The target, a DUF6265 domain-containing protein from Stigmatella aurantiaca: MSQFGWLAGSWHAEDGTTYLEETWSPPEGDSMIGMFRAVKDGTAGFYELMAIEREGDGIVLRMLHFGPQFTPHEGDGRPMKYALVETAGAQQATFETSSEDRVRRIVYRLQQDRTLHIDLLNQEGTPVEQFTLVR

The starting nanobody: QVQLVETGGGLVQAGGSLRLSCATSGFDFSHSILGWYRQAPGKERELVASITMLDRTNYADSVKGRFTISRDNAKNTISLEMNSLKPDDTAVYYCNIGYPYTNEGDNWGQGTQVTVSS

Structure prediction before any mutation:
């Protein structure tokens, strides 16, 4: 888990009336816990809870998504699960799912200018969403 | 109950323009991914354009530069401006609203016919 120490801390972005925040715990033992929220026009409307966990011989990213009042987005209440498929040094991690969901691949990348880039990619590798966050 | 109603379809000459609109209710519009899809006879439904809650847009290659998706959070409406229309754009157009990470789900409108004549 120490290989993900570069992701730990608080990251944010502001654009107009939109505020984005992502926070990760330091790696301890076999896990890290994180959260993301989007605040638009002063109202929080999207939340994400995350964990990066060792599971057997691999590493997985688990996620739950919520609207206002923590209304769950996952219909069965089970977390979405992405397997770690690639790292590049201590500054990039790629997670993938085989499910039929809109977001198929998630890429975390710490750039040399110390910005955190997060790419959410579909099956074709086209961005569904991209974030650029700063400390 | 989630409802989506498309309007603005019709018959137009090649090179012409149309503006589609989709009125939505019963879903969390402001924190959704919104899309326009189309289905021509004998073909599978295909994504035309999508827009995220952060206003990131994606377009099919066949419409890029000609079509523009937008949203109005105050009115819970999705729009598609279609310019430089071609006969190959002839299809039933559907709007969709869903959550950002999961699949498109079951929230579809009834569709509006767009017919482009040569």
């Amino acid at each position: 888990m120490s290989q993900f120490g570069w992701l730990a801390g608080s990251w944010h972005a502001e654009d107009g009336t939109t505020y984005l925040e992502e926070t990760w715990s330091p790696p301890e033992g076999d896990s890290m816990i994180g959260m993301f929220r989007a605040v638009k026009d002063g109202t929080a409307g999207f939340y994400e809870l995350m964990a990066i966990e060792r599971e057997g011989d691999g590493i997985v990213l688990r996620m739950l998504h919520f609207g206002p009042q923590f209304t769950p987005h996952e219909g069965d209440g089970r977390p979405m699960k992405y397997a770690l498929v690639e790292t590049a040094g201590a500054q990039q991690a790629t997670f993938e799912t085989s499910s039929e969901d809109r977001v198929r691949r998630i890429v975390y990348r710490l750039q040399q200018d110390r910005t955190l880039h997060i790419d959410l990619l579909n099956q074709e590798g086209t961005p569904v969403e991209q974030f650029t966050l700063v400390r | 109950q989630v409802q989506l109603v498309e309007t603005g379809g019709g018959l137009v000459q090649a090179g012409g323009s149309l503006r589609l609109s989709c009125a939505t209710s019963g879903f969390d519009f402001s924190h959704s991914i919104l899309g326009w899809y189309r289905q021509a006879p004998g073909k599978e439904r295909e994504l035309v354009a999508s827009i995220t809650m952060l206003d990131r847009t994606n377009y099919a290659d066949s419409v890029k530069g000609r079509f523009t998706i937008s949203r109005d959070n105050a009115k819970n409406t999705i729009s598609l401006e279609m310019n430089s229309l071609k006969p190959d754009d002839t299809a039933v157009y559907y709007c969709n609203i869903g959550y950002p990470y999961t699949n498109e789900g079951d929230n579809w409108g009834q569709g509006t016919q767009v017919t482009v004549s040569s």

The site was a face of target strands bearing hydrophobic side chains such as Phe46, Met80 and Phe131 alongside charged Lys40, Glu48 and Glu129, bordered by loops carrying His73 and Arg102. Residues are numbered sequentially along each chain, with no antibody scheme. All structures and changes in binding described here were computed, not measured.

## Trial 1: N58D/E104N

Binder Asn58, in CDR2, grazed target Thr126 and Pro127, and Glu104, in CDR3, grazed target Arg102. With N58D/E104N, predicted affinity fell steeply. The variant could not be docked reliably, which such faint original contacts did little to explain.

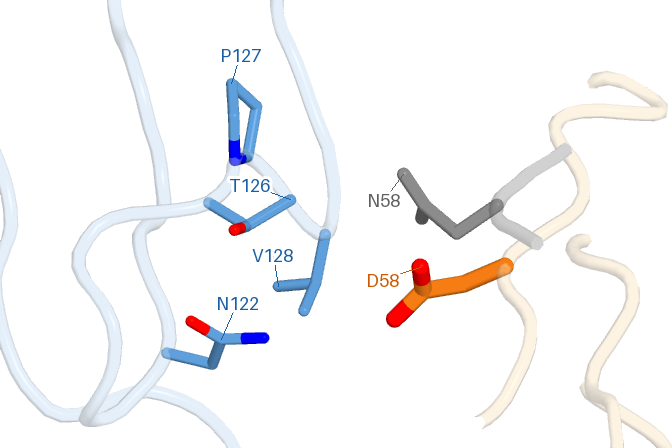
N58D near target Thr126 and Pro127, with the old side chain gray, the new one orange and target residues blue. Dashes in these pictures mark polar contacts in a single prediction; the discussion ignores those that don't recur across predictions.

## Trial 2: T102Q/N103W

T102Q/N103W enlarged CDR3 residues whose backbones hydrogen-bonded to target Arg102. The variant ranked far lower and had no dependable binding geometry. Added bulk may have displaced this stretch of backbone, though either mutation could have been responsible.

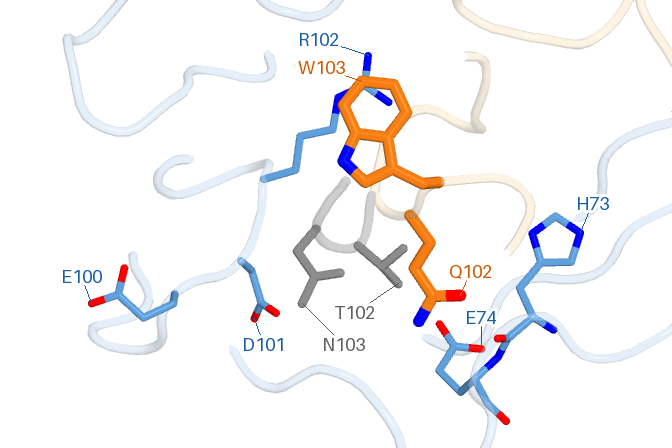
T102Q/N103W beside target Glu100, Asp101 and Arg102.

## Trial 3: L54K/R56M

In CDR2, Leu54 lay against target Leu20, Glu129 and Phe131, while Arg56 touched Glu129 and hydrogen-bonded to Gln130. L54K/R56M gave a much poorer predicted binder, with no clear placement on the target. Putting a charge beside hydrophobic Leu20 and Phe131 was one plausible cost.

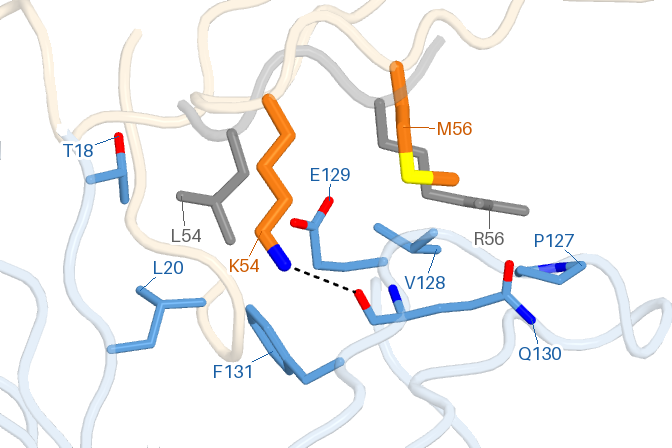
L54K/R56M with target Leu20, Glu129, Gln130 and Phe131.

## Trial 4: T52F/Y99Q

T52F/Y99Q replaced CDR2 Thr52, hydrogen-bonded to target Glu129, and CDR3 Tyr99, which rested on target His73. Predicted affinity fell. Gln99 still reached His73, but Phe52 could only lean on Glu129, and some CDR3 backbone bonds to target Arg102 disappeared. These losses probably outweighed a new salt bridge from binder Asp106 to that arginine.

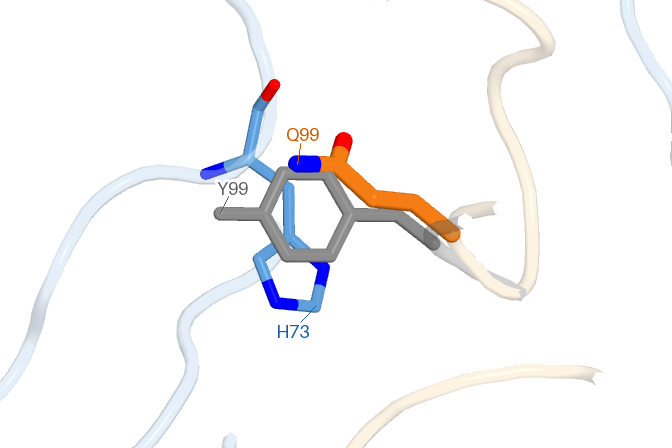
Y99Q next to target His73.

## Trial 5: N96D/Y99V

N96D/Y99V changed Asn96, at the fringe of target Arg102, and again removed the Tyr99 ring from target His73. The design ranked far lower. No trustworthy complex emerged, leaving the cause unresolved.

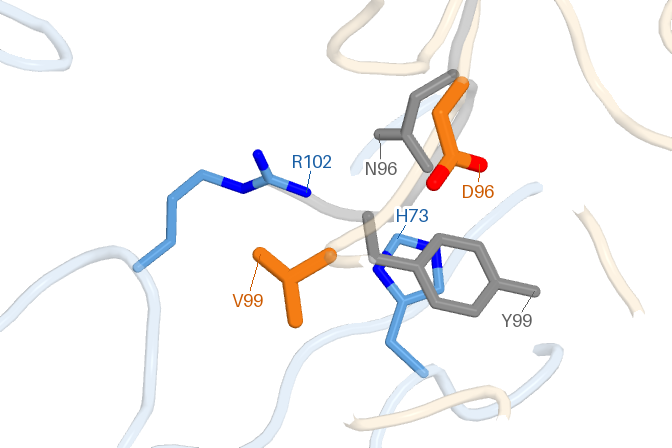
N96D/Y99V, laid onto the earlier design's pose, with target His73 and Arg102.

## Trial 6: H31F

His31, in CDR1, touched target Gly45. H31F alone produced a better predicted binder and became the working design. The new ring contacted target Ala38, Lys40, Gly45 and Phe46, while binder Met53 shifted from Phe46 to Ala38 and Phe131. Glycine and alanine leave room on a strand's surface, and a larger, less polar ring probably covered it better.

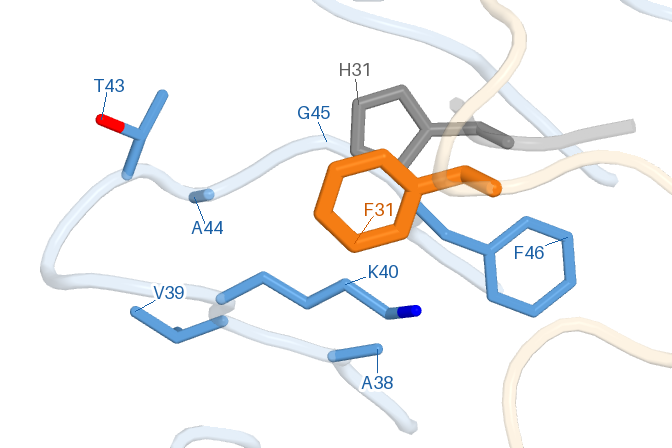
H31F among target Ala38, Lys40, Gly45 and Phe46.

## Trial 7: L54P/E104T

Binder Leu54 now touched target Thr18 as well as Leu20, Glu129 and Phe131, and Glu104 hydrogen-bonded to the target's Gly75 backbone. L54P/E104T sent predicted affinity sharply down. Pro54 held no lasting contact, Thr104 only brushed target His73, and binder Met53 lost its hold. Proline's rigid backbone may have distorted CDR2.

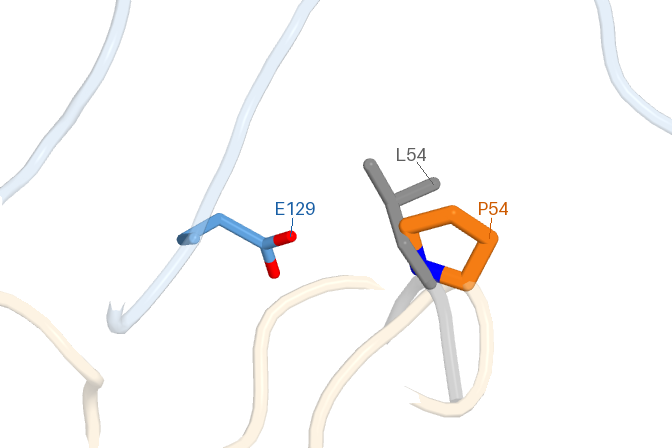
L54P near target Glu129, with the old binder laid onto the new pose.

## Trial 8: T52N/N103D

T52N/N103D altered Thr52, bonded to target Glu129, and Asn103, bonded to the backbone of target Glu100. The variant ranked lower. Asn52 kept its bond and added another to the target's Val128 backbone, but Asp103 sat close to target Asp101, and binder Tyr101 lost its hydrogen bond to Glu48. Repulsion between the aspartates was a likely contributor.

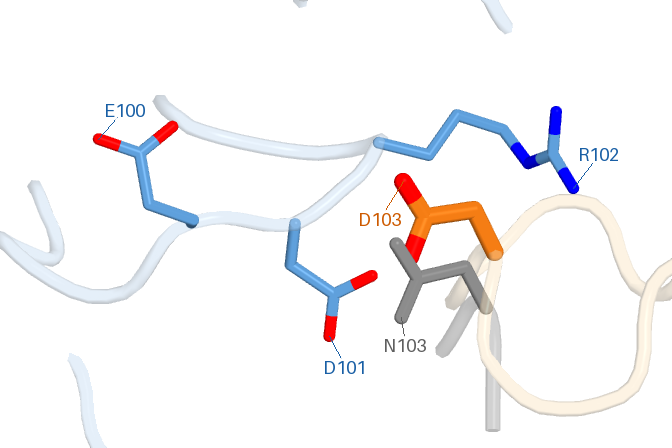
N103D beside target Glu100, Asp101 and Arg102.

## Trial 9: L54G/D106N

L54G/D106N removed the leucine from target Leu20 and Phe131 and neutralized CDR3 Asp106, the salt-bridge partner of target Arg102. The result was a far poorer predicted binder. Gly54 offered only a backbone bond to target Glu129, and Asn106 scarcely reached the arginine. Lost hydrophobic cover and lost charge pairing could both have mattered.

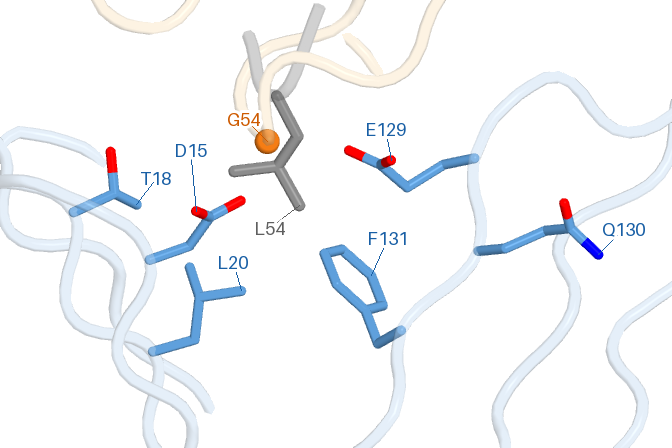
L54G with target Thr18, Leu20, Glu129 and Phe131.

## Trial 10: Y101L

CDR3 Tyr101 sat among target Phe46, Met63, His65, Met80, Val103 and Leu120 and hydrogen-bonded to Glu48. Y101L left predicted affinity about level, and tyrosine was retained. Leucine kept His65, Met80, Val103 and a backbone bond to target Arg102. Partial hydrophobic filling apparently sufficed, even without the Glu48 bond.

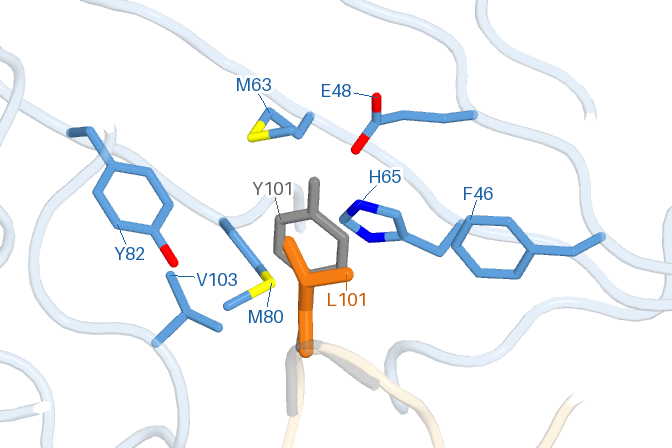
Y101L among target Phe46, Glu48, His65, Met80 and Val103.

## Trial 11: P100L/N103Y

Binder Pro100 touched target Phe46, and Asn103 bonded to the target's Glu100 backbone. P100L/N103Y ranked higher and was carried forward. Leu100 reached target Leu120 and Glu129 and made a backbone bond to Arg102, while Tyr103 lay along target Asp101 and Arg102. Both plausibly covered more surface without adding charge, but their shares could not be separated.

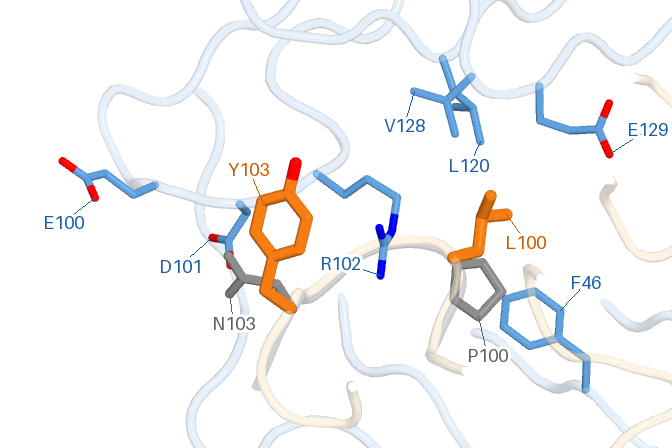
P100L/N103Y with target Asp101, Arg102, Leu120 and Glu129.

## Trial 12: F31M

F31M replaced the binder ring that spanned target Ala38, Lys40, Ala44, Gly45 and Phe46. Predicted affinity declined. Methionine retained only Ala38, suggesting that this patch needed a broad, flat shape as well as hydrophobicity.

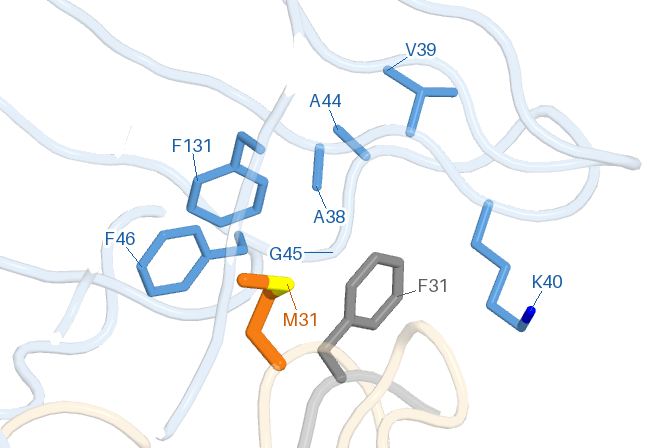
F31M over target Ala38, Lys40, Gly45 and Phe46.

## Trial 13: G98K

Gly98, in CDR3, made only glancing contact with target Arg102. G98K yielded a poorer predicted binder. The lysine pressed against that arginine, which lost its contact with binder Ile33 and its backbone bond with Tyr101. Crowding and neighbouring positive charges were the likely causes.

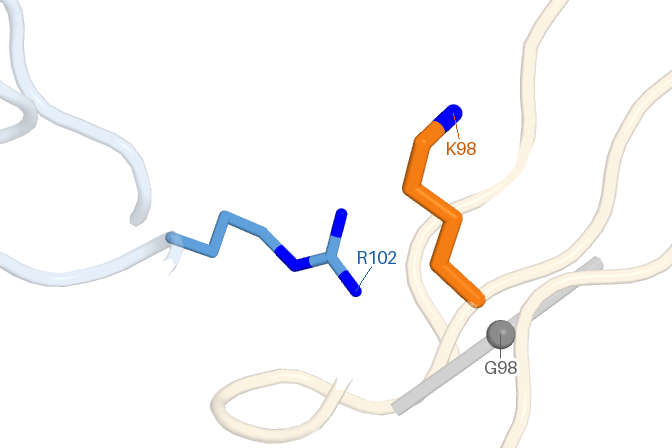
G98K beside target Arg102.

## Trial 14: S30Y

Ser30, in CDR1, lightly touched target Lys40. The S30Y variant ranked about the same and was not adopted. Tyrosine settled against Lys40, but binder Met53 lost its backbone bond to that lysine, so gain and loss may have cancelled.

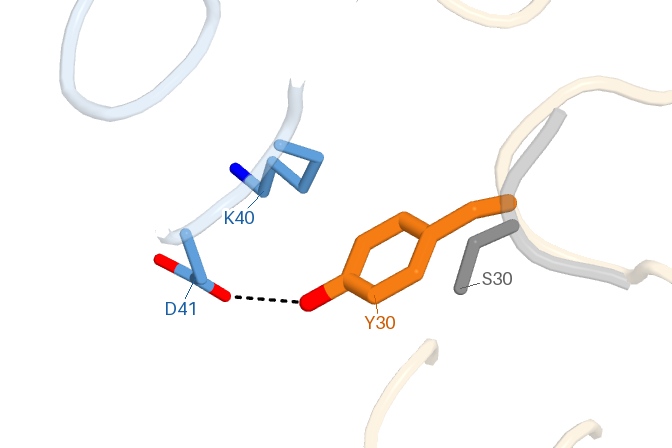
S30Y near target Lys40 and Asp41.

## Trial 15: T52S/R56V

Binder Thr52 hydrogen-bonded to target Glu129, while Arg56 now formed a salt bridge with it and touched Gln130. With T52S/R56V, predicted affinity rose, giving a new working design. Ser52 preserved the bond, Val56 lay along target Pro127 through Gln130, and the backbones of binder Met53 and Leu54 gained bonds to Glu129. Together, the smaller side chains perhaps let CDR2 close around the glutamate, more than repaying the salt bridge.

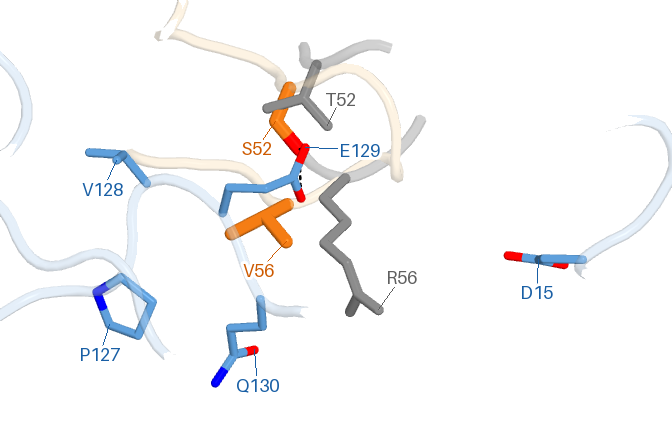
T52S/R56V along target Pro127, Val128, Glu129 and Gln130.

## Trial 16: F31L/Y103D

F31L/Y103D replaced binder Phe31, then against target Ala38, Val39, Lys40 and Gly45, and Tyr103, against target Glu100, Asp101 and Arg102. The variant ranked much lower. Leu31 moved to target Phe36, Phe46 and Phe131, and Asp103 hardly met Arg102. Vacating the ring's patch and placing an acid by an acidic loop probably both hurt.

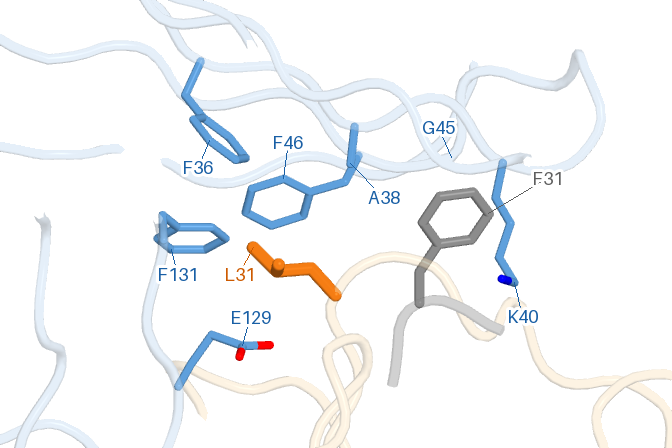
F31L with target Phe36, Ala38, Gly45, Phe46 and Phe131.

## Trial 17: L100F/Y101N

Binder Leu100 touched target Leu120 and Glu129, and Tyr101 filled the pocket around target Met63, His65 and Met80. L100F/Y101N caused a large fall in predicted affinity. Phe100 took over much of the pocket, Asn101 kept only Met80 and a bond to the target's Arg102 backbone, and CDR2 lost its backbone bonds to Glu129. Filling the pocket from the neighbouring position may have pulled the binder out of alignment.

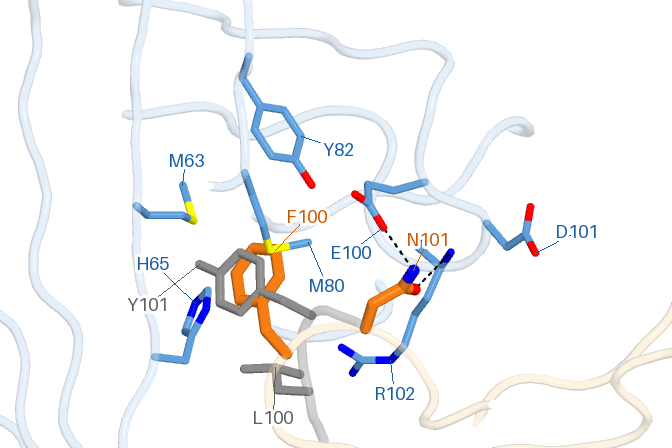
L100F/Y101N with target Met63, His65, Met80, Tyr82 and Arg102.

## The final design

The best design came from trial 15 and carried H31F/T52S/R56V/P100L/N103Y. It was a far better predicted binder than the start, with a confidently modelled interface.

Its sequence: QVQLVETGGGLVQAGGSLRLSCATSGFDFSFSILGWYRQAPGKERELVASISMLDVTNYADSVKGRFTISRDNAKNTISLEMNSLKPDDTAVYYCNIGYLYTYEGDNWGQGTQVTVSS

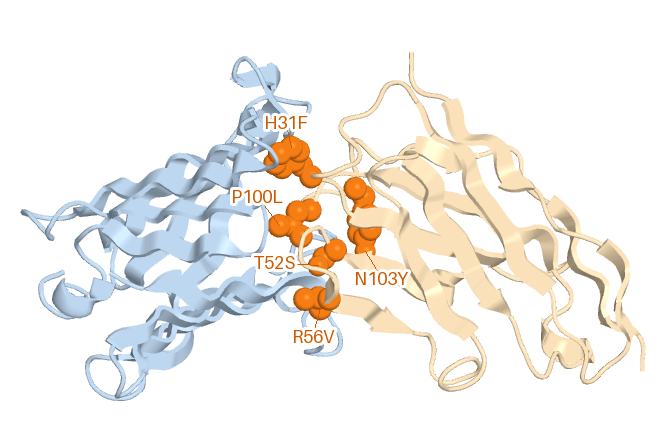
The whole final complex, with the target pale blue, the binder pale orange and side chains that differ from the start as orange spheres.

The predictions favored an interface shared among all three CDRs. In CDR1, the clearest preference was phenylalanine at 31, over histidine or methionine, to cover target Ala38, Lys40 and Gly45. In CDR2, they favored a small hydroxyl residue at 52 for target Glu129, leucine at 54 for Phe131, and compact valine at 56 along the neighbouring strand.

In CDR3, they favored a hydrophobic residue at 101, tyrosine or leucine, in the target's His65 and Met80 pocket, with leucine at 100 beside target Leu120. Around target Arg102, the preferred arrangement combined backbone hydrogen bonds, tyrosine at 103 and aspartate at 106, with Tyr99 resting on target His73.

They disfavored lysine at 98, aspartate at 103, asparagine at 101, and lysine, proline or glycine at 54. Apart from positions 31 and 98 and the tolerance of leucine at 101, these preferences came from paired mutations, so they remained inferences about any single residue.